Reshaping a nanobody's interface with a RelE/ParE family toxin

The surface covered by this nanobody combines a helical face, where acidic side chains lie among hydrophobic ones, with a short strand and nearby loops. It belongs to a RelE/ParE family toxin from a type II toxin-antitoxin system of the Terrabacteria group. All structures and binding outcomes here come from computation, not measurement.

Target sequence: MDKTYNLDILPPAQAELEEIARVHMALSGVQSARRITDKIYDAMEQLMCFPLSGPPIRDDLLSAAGYRYILASKYLIIYRLLGDTIVIYHIAHGATDYPKLLKTSFFE

Starting nanobody: QLQLVESGGGLVQAGGSLRLSCTASGSTLMMGWFRQGPGKEREFVAVISRSGRVIYYVDSVKGRFTISRDNAKNTLYLQMNSLKSEDTAVYYCAAKVSYTNPFDYWGKGTRVTVSS

The two are predicted to dock like this:
């Protein structure tokens, strides 16, 4: 067994990760920013080995469309497994109304 | 182009220990150890995340092998304890430098022989 899944971090999720790092840098310094980005990347790397380890999103439409999440600290990493690729749609604070965000952005 | 160089292989009696090292010529994302025994296909042994905090092992080595990394030295380690004859294999270091590609970079391997 020599396969891991690919990881595709979509532009909105890339921007969210950058903003999370900037906020942690501004409030708590470089060590905090490094720790949070490491936790987020560790979680995404876990999905590359175990793509179904994140539970389905708690919303019937999104779950039926295959959306799942995994946690890194207070942040949700919202993804789908599409073929052999983990697609990261959003990295959102746990208080965010992510079902609303996803339904306006990703139902086409 | 990333280069990976393994070292630390050798002949050891069953029950013994060896420590493998793999030095990368640059920064990497996930890294892992794979092995290929005589007449067998290459198999996964262990993988470690970029940060070193997320680690997975094949069941047959859990509790006996420990993977670790030192990012300041660009070096991956495999501590192998309680070695068994079935651990005899060529051990390969592997690395990812991009999330969109599989393990693209492989070392040439280091041979481990466990005598009974």

Numbering runs sequentially along each chain and follows no antibody scheme. In the starting model, the binder's CDR2 loop faces target D38, D42 and E45 on the helical face, while CDR3 reaches the strand around target L7. Each candidate is made from, and compared with, the best design so far, called the parent sequence.

Introducing Y99Q into the binder sharply lowers its predicted affinity. In CDR3, the tyrosine rests against target L7, Y41, E45 and M48, hydrogen bonds to that glutamate, and pairs its backbone with that of target L7. With glutamine, the nanobody cannot be placed reliably, which suggests that a flexible polar side chain cannot stand in for the ring. Y99 stays.

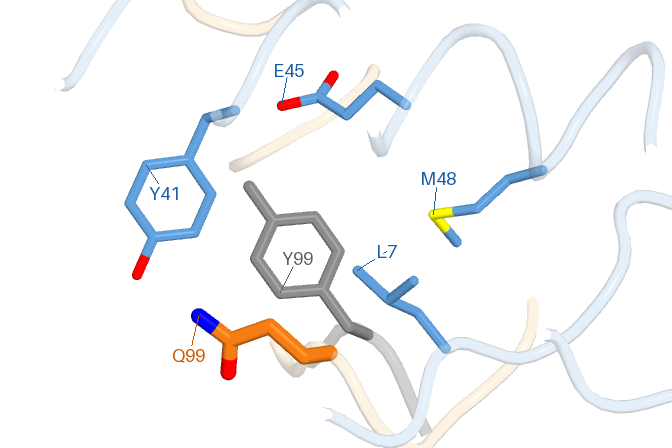
Y99Q laid onto the parent's pose near target L7, Y41, E45 and M48, with the old side chain gray, the new one orange and target residues blue. Throughout, dashed lines are the polar contacts of just the one model drawn; the text follows the consensus of the predictions, so the two can differ.

The predicted interaction between the target and the V54G, N101R candidate suffers. In the parent, V54 of CDR2 leans on target D42, and N101 of CDR3 only grazes target N6. The candidate has no dependable binding geometry, and this comparison cannot separate the two substitutions. The pair is dropped.

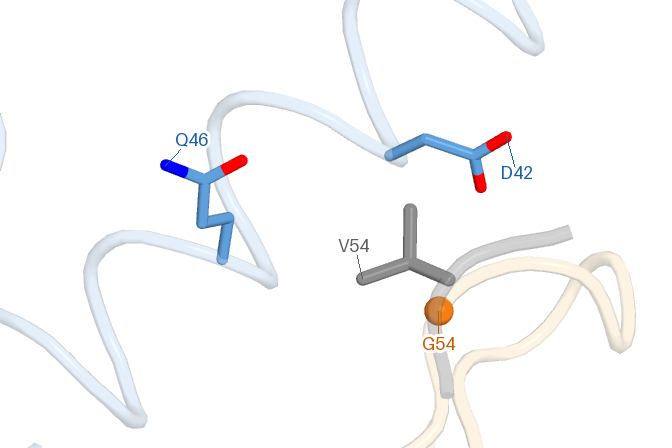
V54G beside target D42 and Q46.

With R50H and S51Y, the modelled interface is likely far worse than that of the parent sequence. Binder R50 forms a salt bridge with target D38 and a backbone hydrogen bond to target E45, while binder S51 touches target D38 and hydrogen bonds to target D42. No convincing complex emerges after the change. Lost positive charge, crowding by the tyrosine, or both could be responsible, and neither substitution is kept.

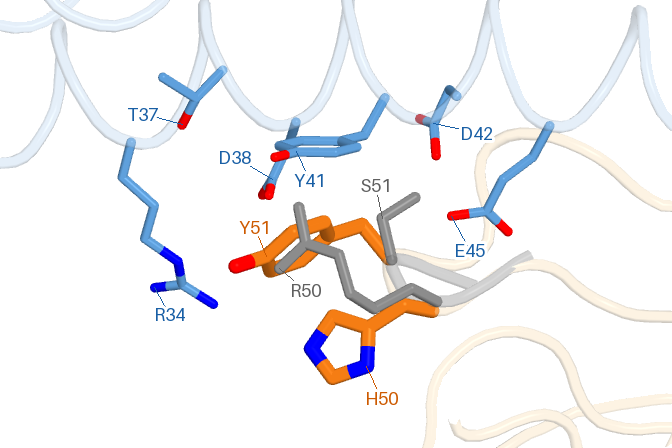
R50H and S51Y laid onto the parent's pose, facing target residues including D38, Y41, D42 and E45.

The Y56W, K96R candidate's affinity is estimated to be higher than the parent's. Just beyond CDR2, tryptophan keeps the tyrosine's contacts with target Q46 and F50 and extends to target E45 and C49. In CDR3, arginine lies against target M48 as lysine did, adding hydrogen bonds to target N6 and the backbone of target Y5. Either the broader ring or arginine's branched set of hydrogen bond donors could help. Both substitutions enter the parent sequence.

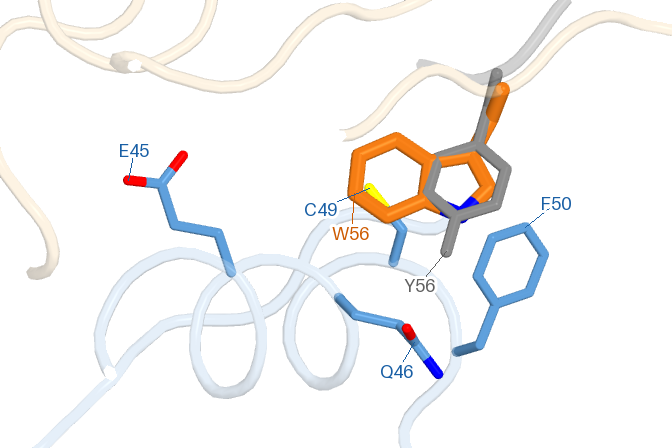
Y56W with target E45, Q46, C49 and F50.

Introducing V47E greatly lowers predicted affinity. The valine, at the base of CDR2, makes only glancing contact with target C49, yet the glutamate candidate has no reliable pose. A charge may be hard to accommodate in this spot, particularly opposite an acidic surface. The parent keeps V47.

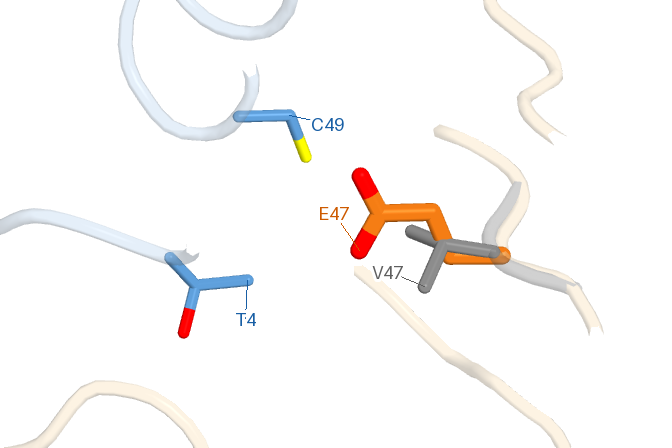
V47E laid onto the parent's pose near target T4 and C49.

The computed interaction with the target is essentially unaffected by N101L. Leucine skims target N6 just as asparagine did, so its hydrophobic surface apparently finds little to cover. Added contacts elsewhere, including binder M30 with target T4, bring no clear advantage, and the parent sequence stands.

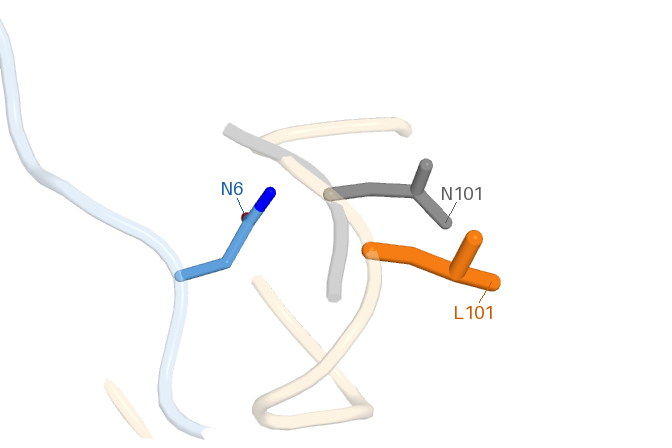
N101L beside target N6.

With N101R alone, the modelled interface is likely better than the parent's. Arginine also only brushes target N6, though binder S49 gains contact with target E45. The local contacts do not explain the gain, but longer-range attraction to the target's acidic residues is one possibility. N101R is carried forward.

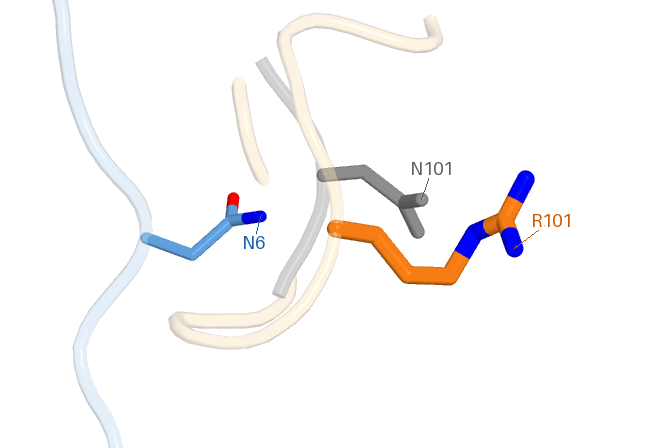
N101R beside target N6.

The R96Y, F103S candidate's affinity is estimated to be much lower than the parent's. Tyrosine retains contact with target M48 and a hydrogen bond to target N6, but loses those that arginine now makes to target T4 and the Y5 backbone. Farther along CDR3, serine gives up the phenylalanine's contact with target T4. Binder Y99 also loses its backbone pairing with target L7, so together the substitutions seem to unsettle the loop. Both are discarded.

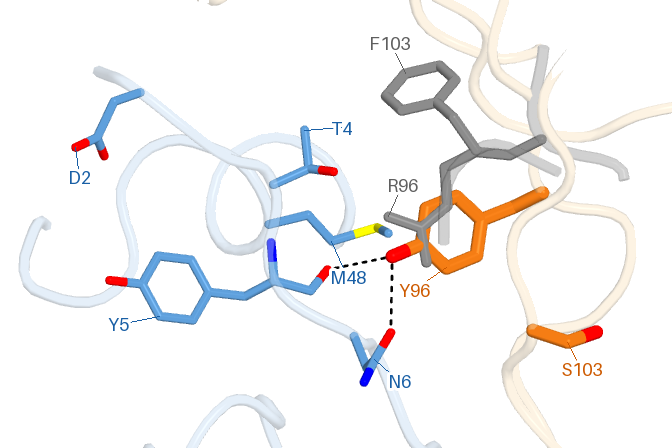
R96Y and F103S with target D2, T4, Y5, N6 and M48.

Introducing V54G by itself lowers predicted affinity. Valine sits against target D42 and Q46 in this parent, whereas glycine makes no lasting contact and may loosen CDR2. New contacts from binder V47 to target T4 and binder W56 to target M1 do not compensate, so V54 stays. This also makes glycine the likelier cause of the earlier V54G, N101R loss.

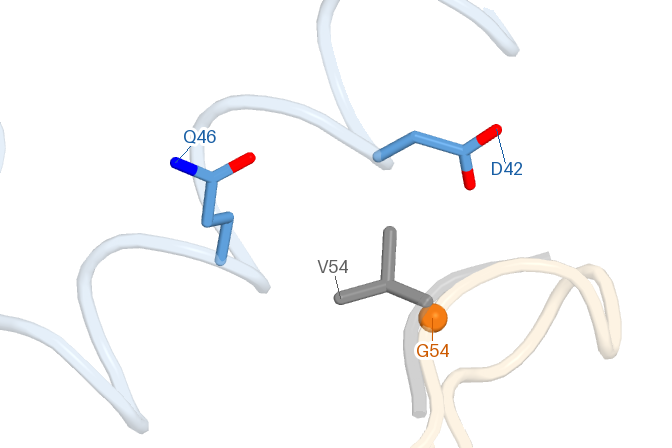
V54G with target D42 and Q46.

The predicted interaction between the target and the Y99V, R101S candidate suffers badly. Valine removes the ring lying among target L7, Y41, E45 and M48, and serine removes the charge near target N6. No trustworthy pose remains. Losing the ring fits the Y99Q result, but either substitution could contribute, and the parent is unchanged.

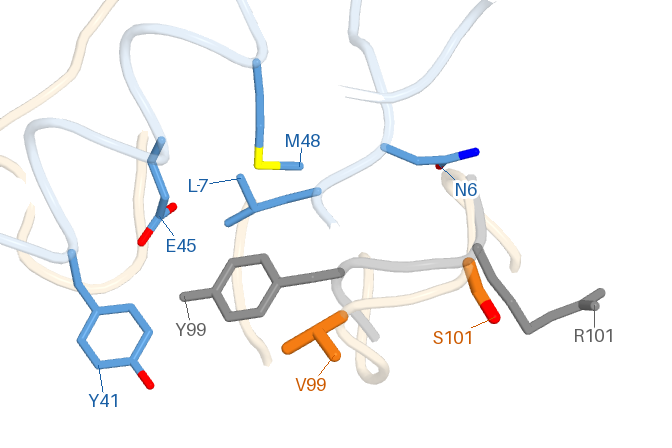
Y99V and R101S laid onto the parent's pose near target N6, L7, Y41, E45 and M48.

With V54N, the modelled interface is likely far worse than the parent's. Asparagine trades valine's packing against target D42 and Q46 for a hydrogen bond to the backbone of target D42, and binder S49 loses contact with target E45. An amide must shed water to enter an interface, and the new bond may not repay that cost. Valine is retained.

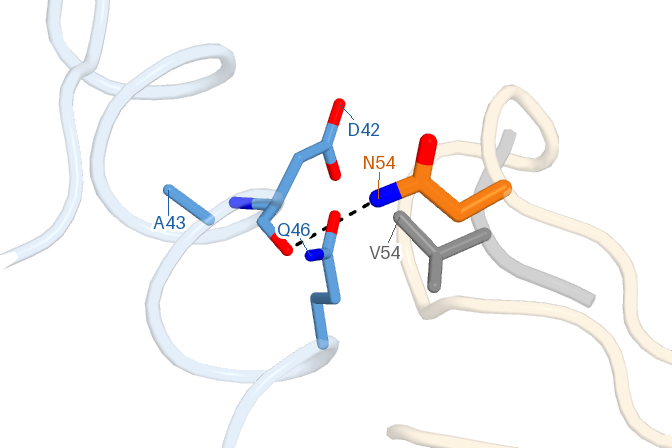
V54N with target D42, A43 and Q46.

The R50N, T100Y candidate's affinity is estimated to be lower than the parent's. In CDR3, tyrosine settles against target L7 and D8, whereas threonine hardly reached the strand. In CDR2, however, asparagine only grazes target E45, giving up arginine's backbone hydrogen bond there, its salt bridge to target D38 and its contact with target Y41. Those losses plausibly outweigh the new packing, although neither substitution is tested alone. The pair is set aside.

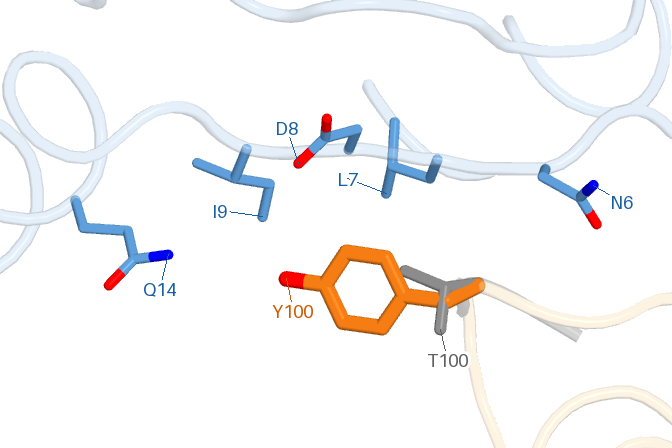
T100Y with target N6, L7, D8, I9 and Q14.

Introducing I55A raises the binder's predicted affinity. Neither isoleucine nor alanine, at the end of CDR2, holds a consistent contact with the target. Elsewhere, binder S51 gains contact with target D38, while binder S49 and R96 lose contact with target E45 and M48, respectively. These shifts offer no clear explanation, so the effect may be indirect. I55A joins the parent sequence.

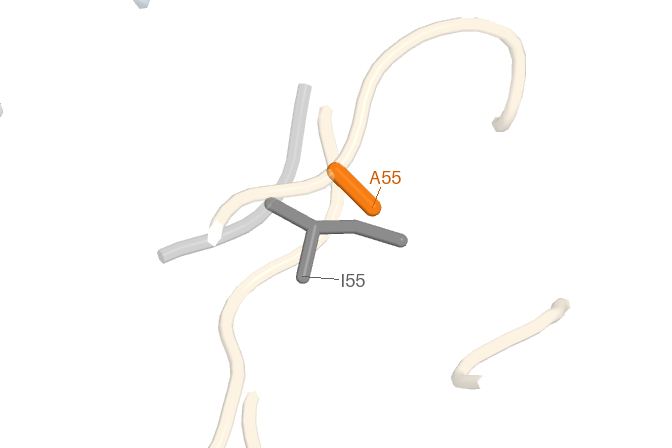
I55A, with no target residue close enough to be drawn.

The computed interaction with the target benefits from Y99W. Tryptophan preserves the backbone pairing with target L7 and the packing against target L7, Y41, E45 and M48, though the tyrosine's hydrogen bond to that glutamate disappears. Binder R96 and F103 regain contact with target M48 and T4, respectively. A broad aromatic surface thus appears to matter more here than the hydroxyl. Y99W is carried forward.

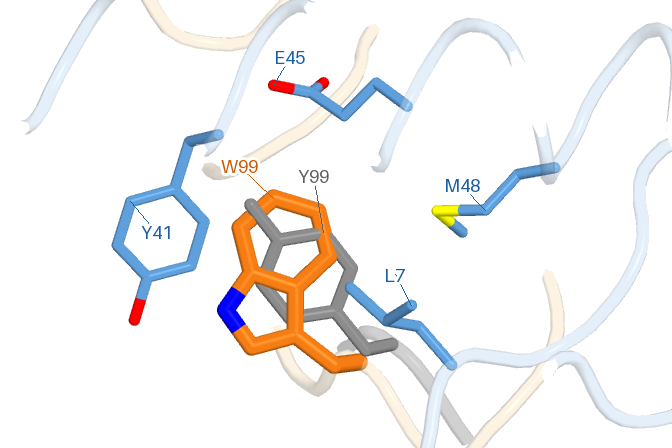
Y99W among target L7, Y41, E45 and M48.

With W99L, the modelled interface is likely much worse than the parent's. Leucine keeps the backbone pairing and still touches target L7 and M48, but no longer reaches target Y41 or E45. Hydrophobic character alone seems insufficient without a ring to span from strand to helix. W99 stays.

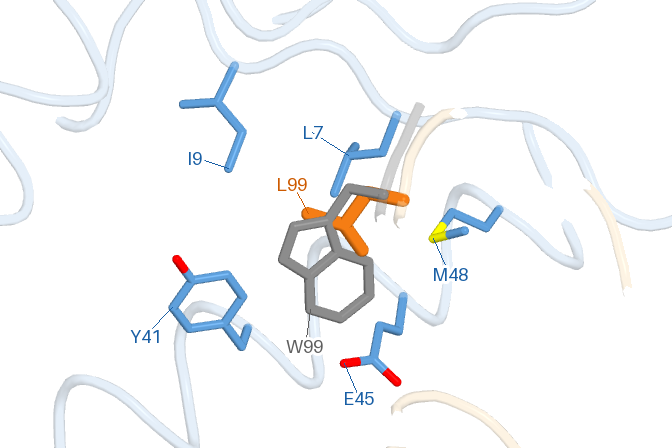
W99L among target L7, I9, Y41, E45 and M48.

The M30V, R53Q candidate's affinity is estimated to be far below the parent's. M30 in CDR1 lies against target E45 and M48, and R53 in CDR2 against target D38, but the candidate cannot be positioned with confidence. Valine's shorter reach and glutamine's lack of charge are both plausible causes. Neither substitution is adopted.

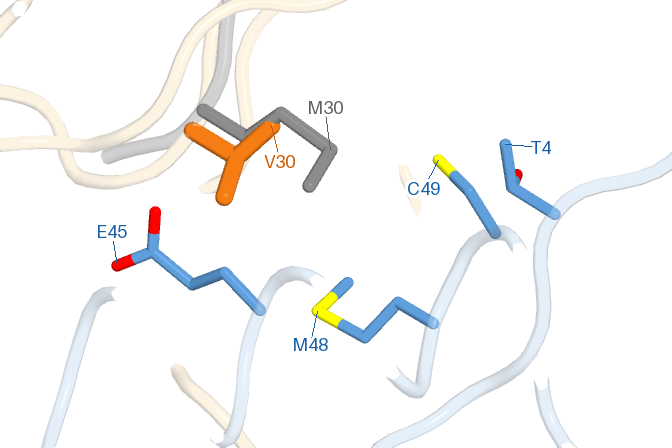
M30V with target T4, E45, M48 and C49.

Introducing W56Y, a return to the starting residue, leaves predicted affinity about the same. Tyrosine loses contact with target E45 but still covers target Q46, C49 and F50. Either ring seems adequate, which hints that K96R supplied much of the earlier joint gain, although the surrounding sequence has since changed. The parent keeps W56.

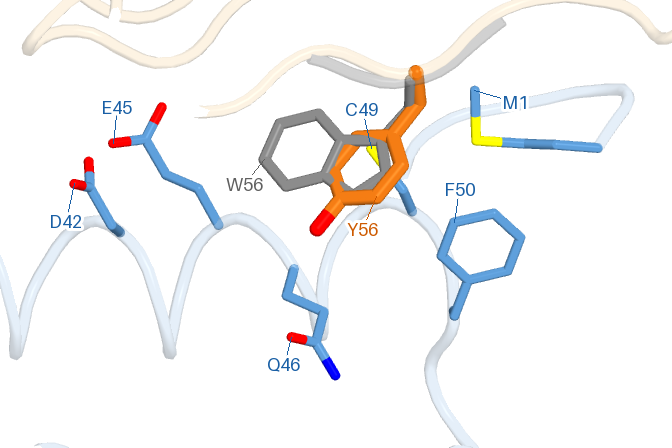
W56Y near target residues including E45, Q46, C49 and F50.

The predicted interaction between the target and the S49R, V54N candidate suffers severely. In the parent, S49 hydrogen bonds to target D42 and V54 rests against it, while the candidate has no dependable pose. V54N was already very costly alone, so arginine's own effect is unknown: its charge suits this surface, but it may not fit in a serine's space. Both are dropped.

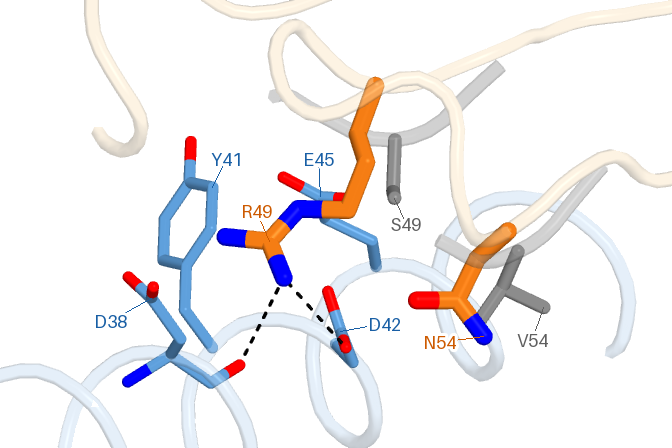
S49R and V54N laid onto the parent's pose near target D38, Y41, D42 and E45.

With V54L, the modelled interface is likely on a par with the parent's. Leucine maintains the packing against target D42, although binder S49 loses its hydrogen bond to that residue. Set beside glycine and asparagine, this suggests that the position prefers a nonpolar side chain, with some latitude in size. The parent keeps V54.

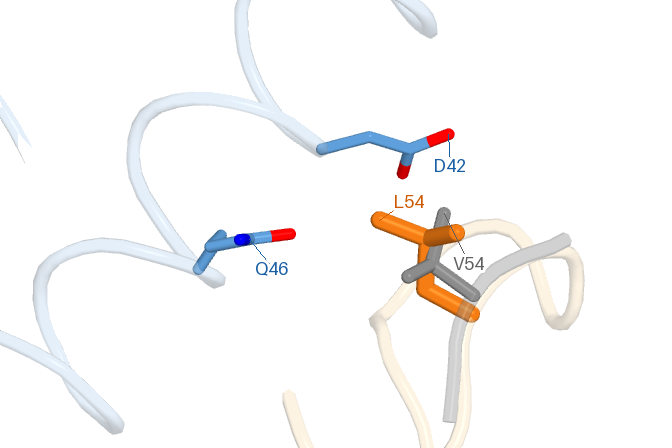
V54L beside target D42 and Q46.

The best design overall carries I55A, Y56W, K96R, Y99W and N101R. It is predicted to bind far better than the starting nanobody, and its interface is modelled with confidence.

Final nanobody: QLQLVESGGGLVQAGGSLRLSCTASGSTLMMGWFRQGPGKEREFVAVISRSGRVAWYVDSVKGRFTISRDNAKNTLYLQMNSLKSEDTAVYYCAARVSWTRPFDYWGKGTRVTVSS

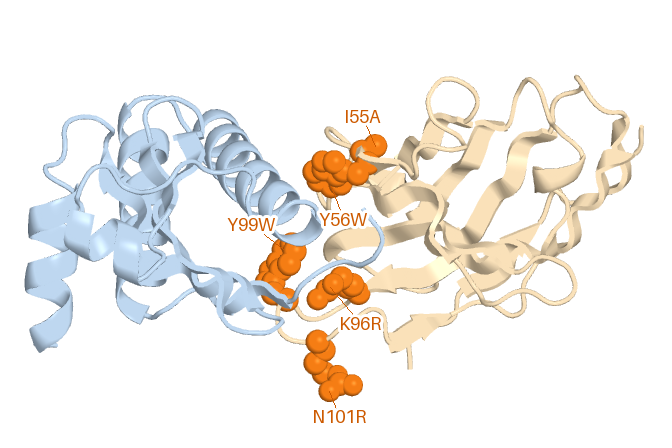
The whole final complex, with the target pale blue, the binder pale orange and the side chains that differ from the start as orange spheres.

Against this target, the predictions favor a large aromatic residue at binder position 99, with tryptophan ahead of tyrosine, pairing its backbone with target L7 and reaching across to target Y41, E45 and M48. They also appear to favor arginine at binder position 96, hydrogen bonding along target T4, Y5 and N6. Binder position 56 can use either tryptophan or tyrosine over target Q46, C49 and F50, and position 54 either valine or leucine against target D42. Binder R101 and A55 help in the models despite little or no direct contact.

The predictions also favor keeping the binder's basic R50 and R53 near target D38, its small hydrogen-bonding S49 and S51 near target D42, and its hydrophobic M30 and F103, although the evidence for each comes from paired substitutions. They disfavor losing the ring at binder position 99, glycine or asparagine at 54, and glutamate at 47.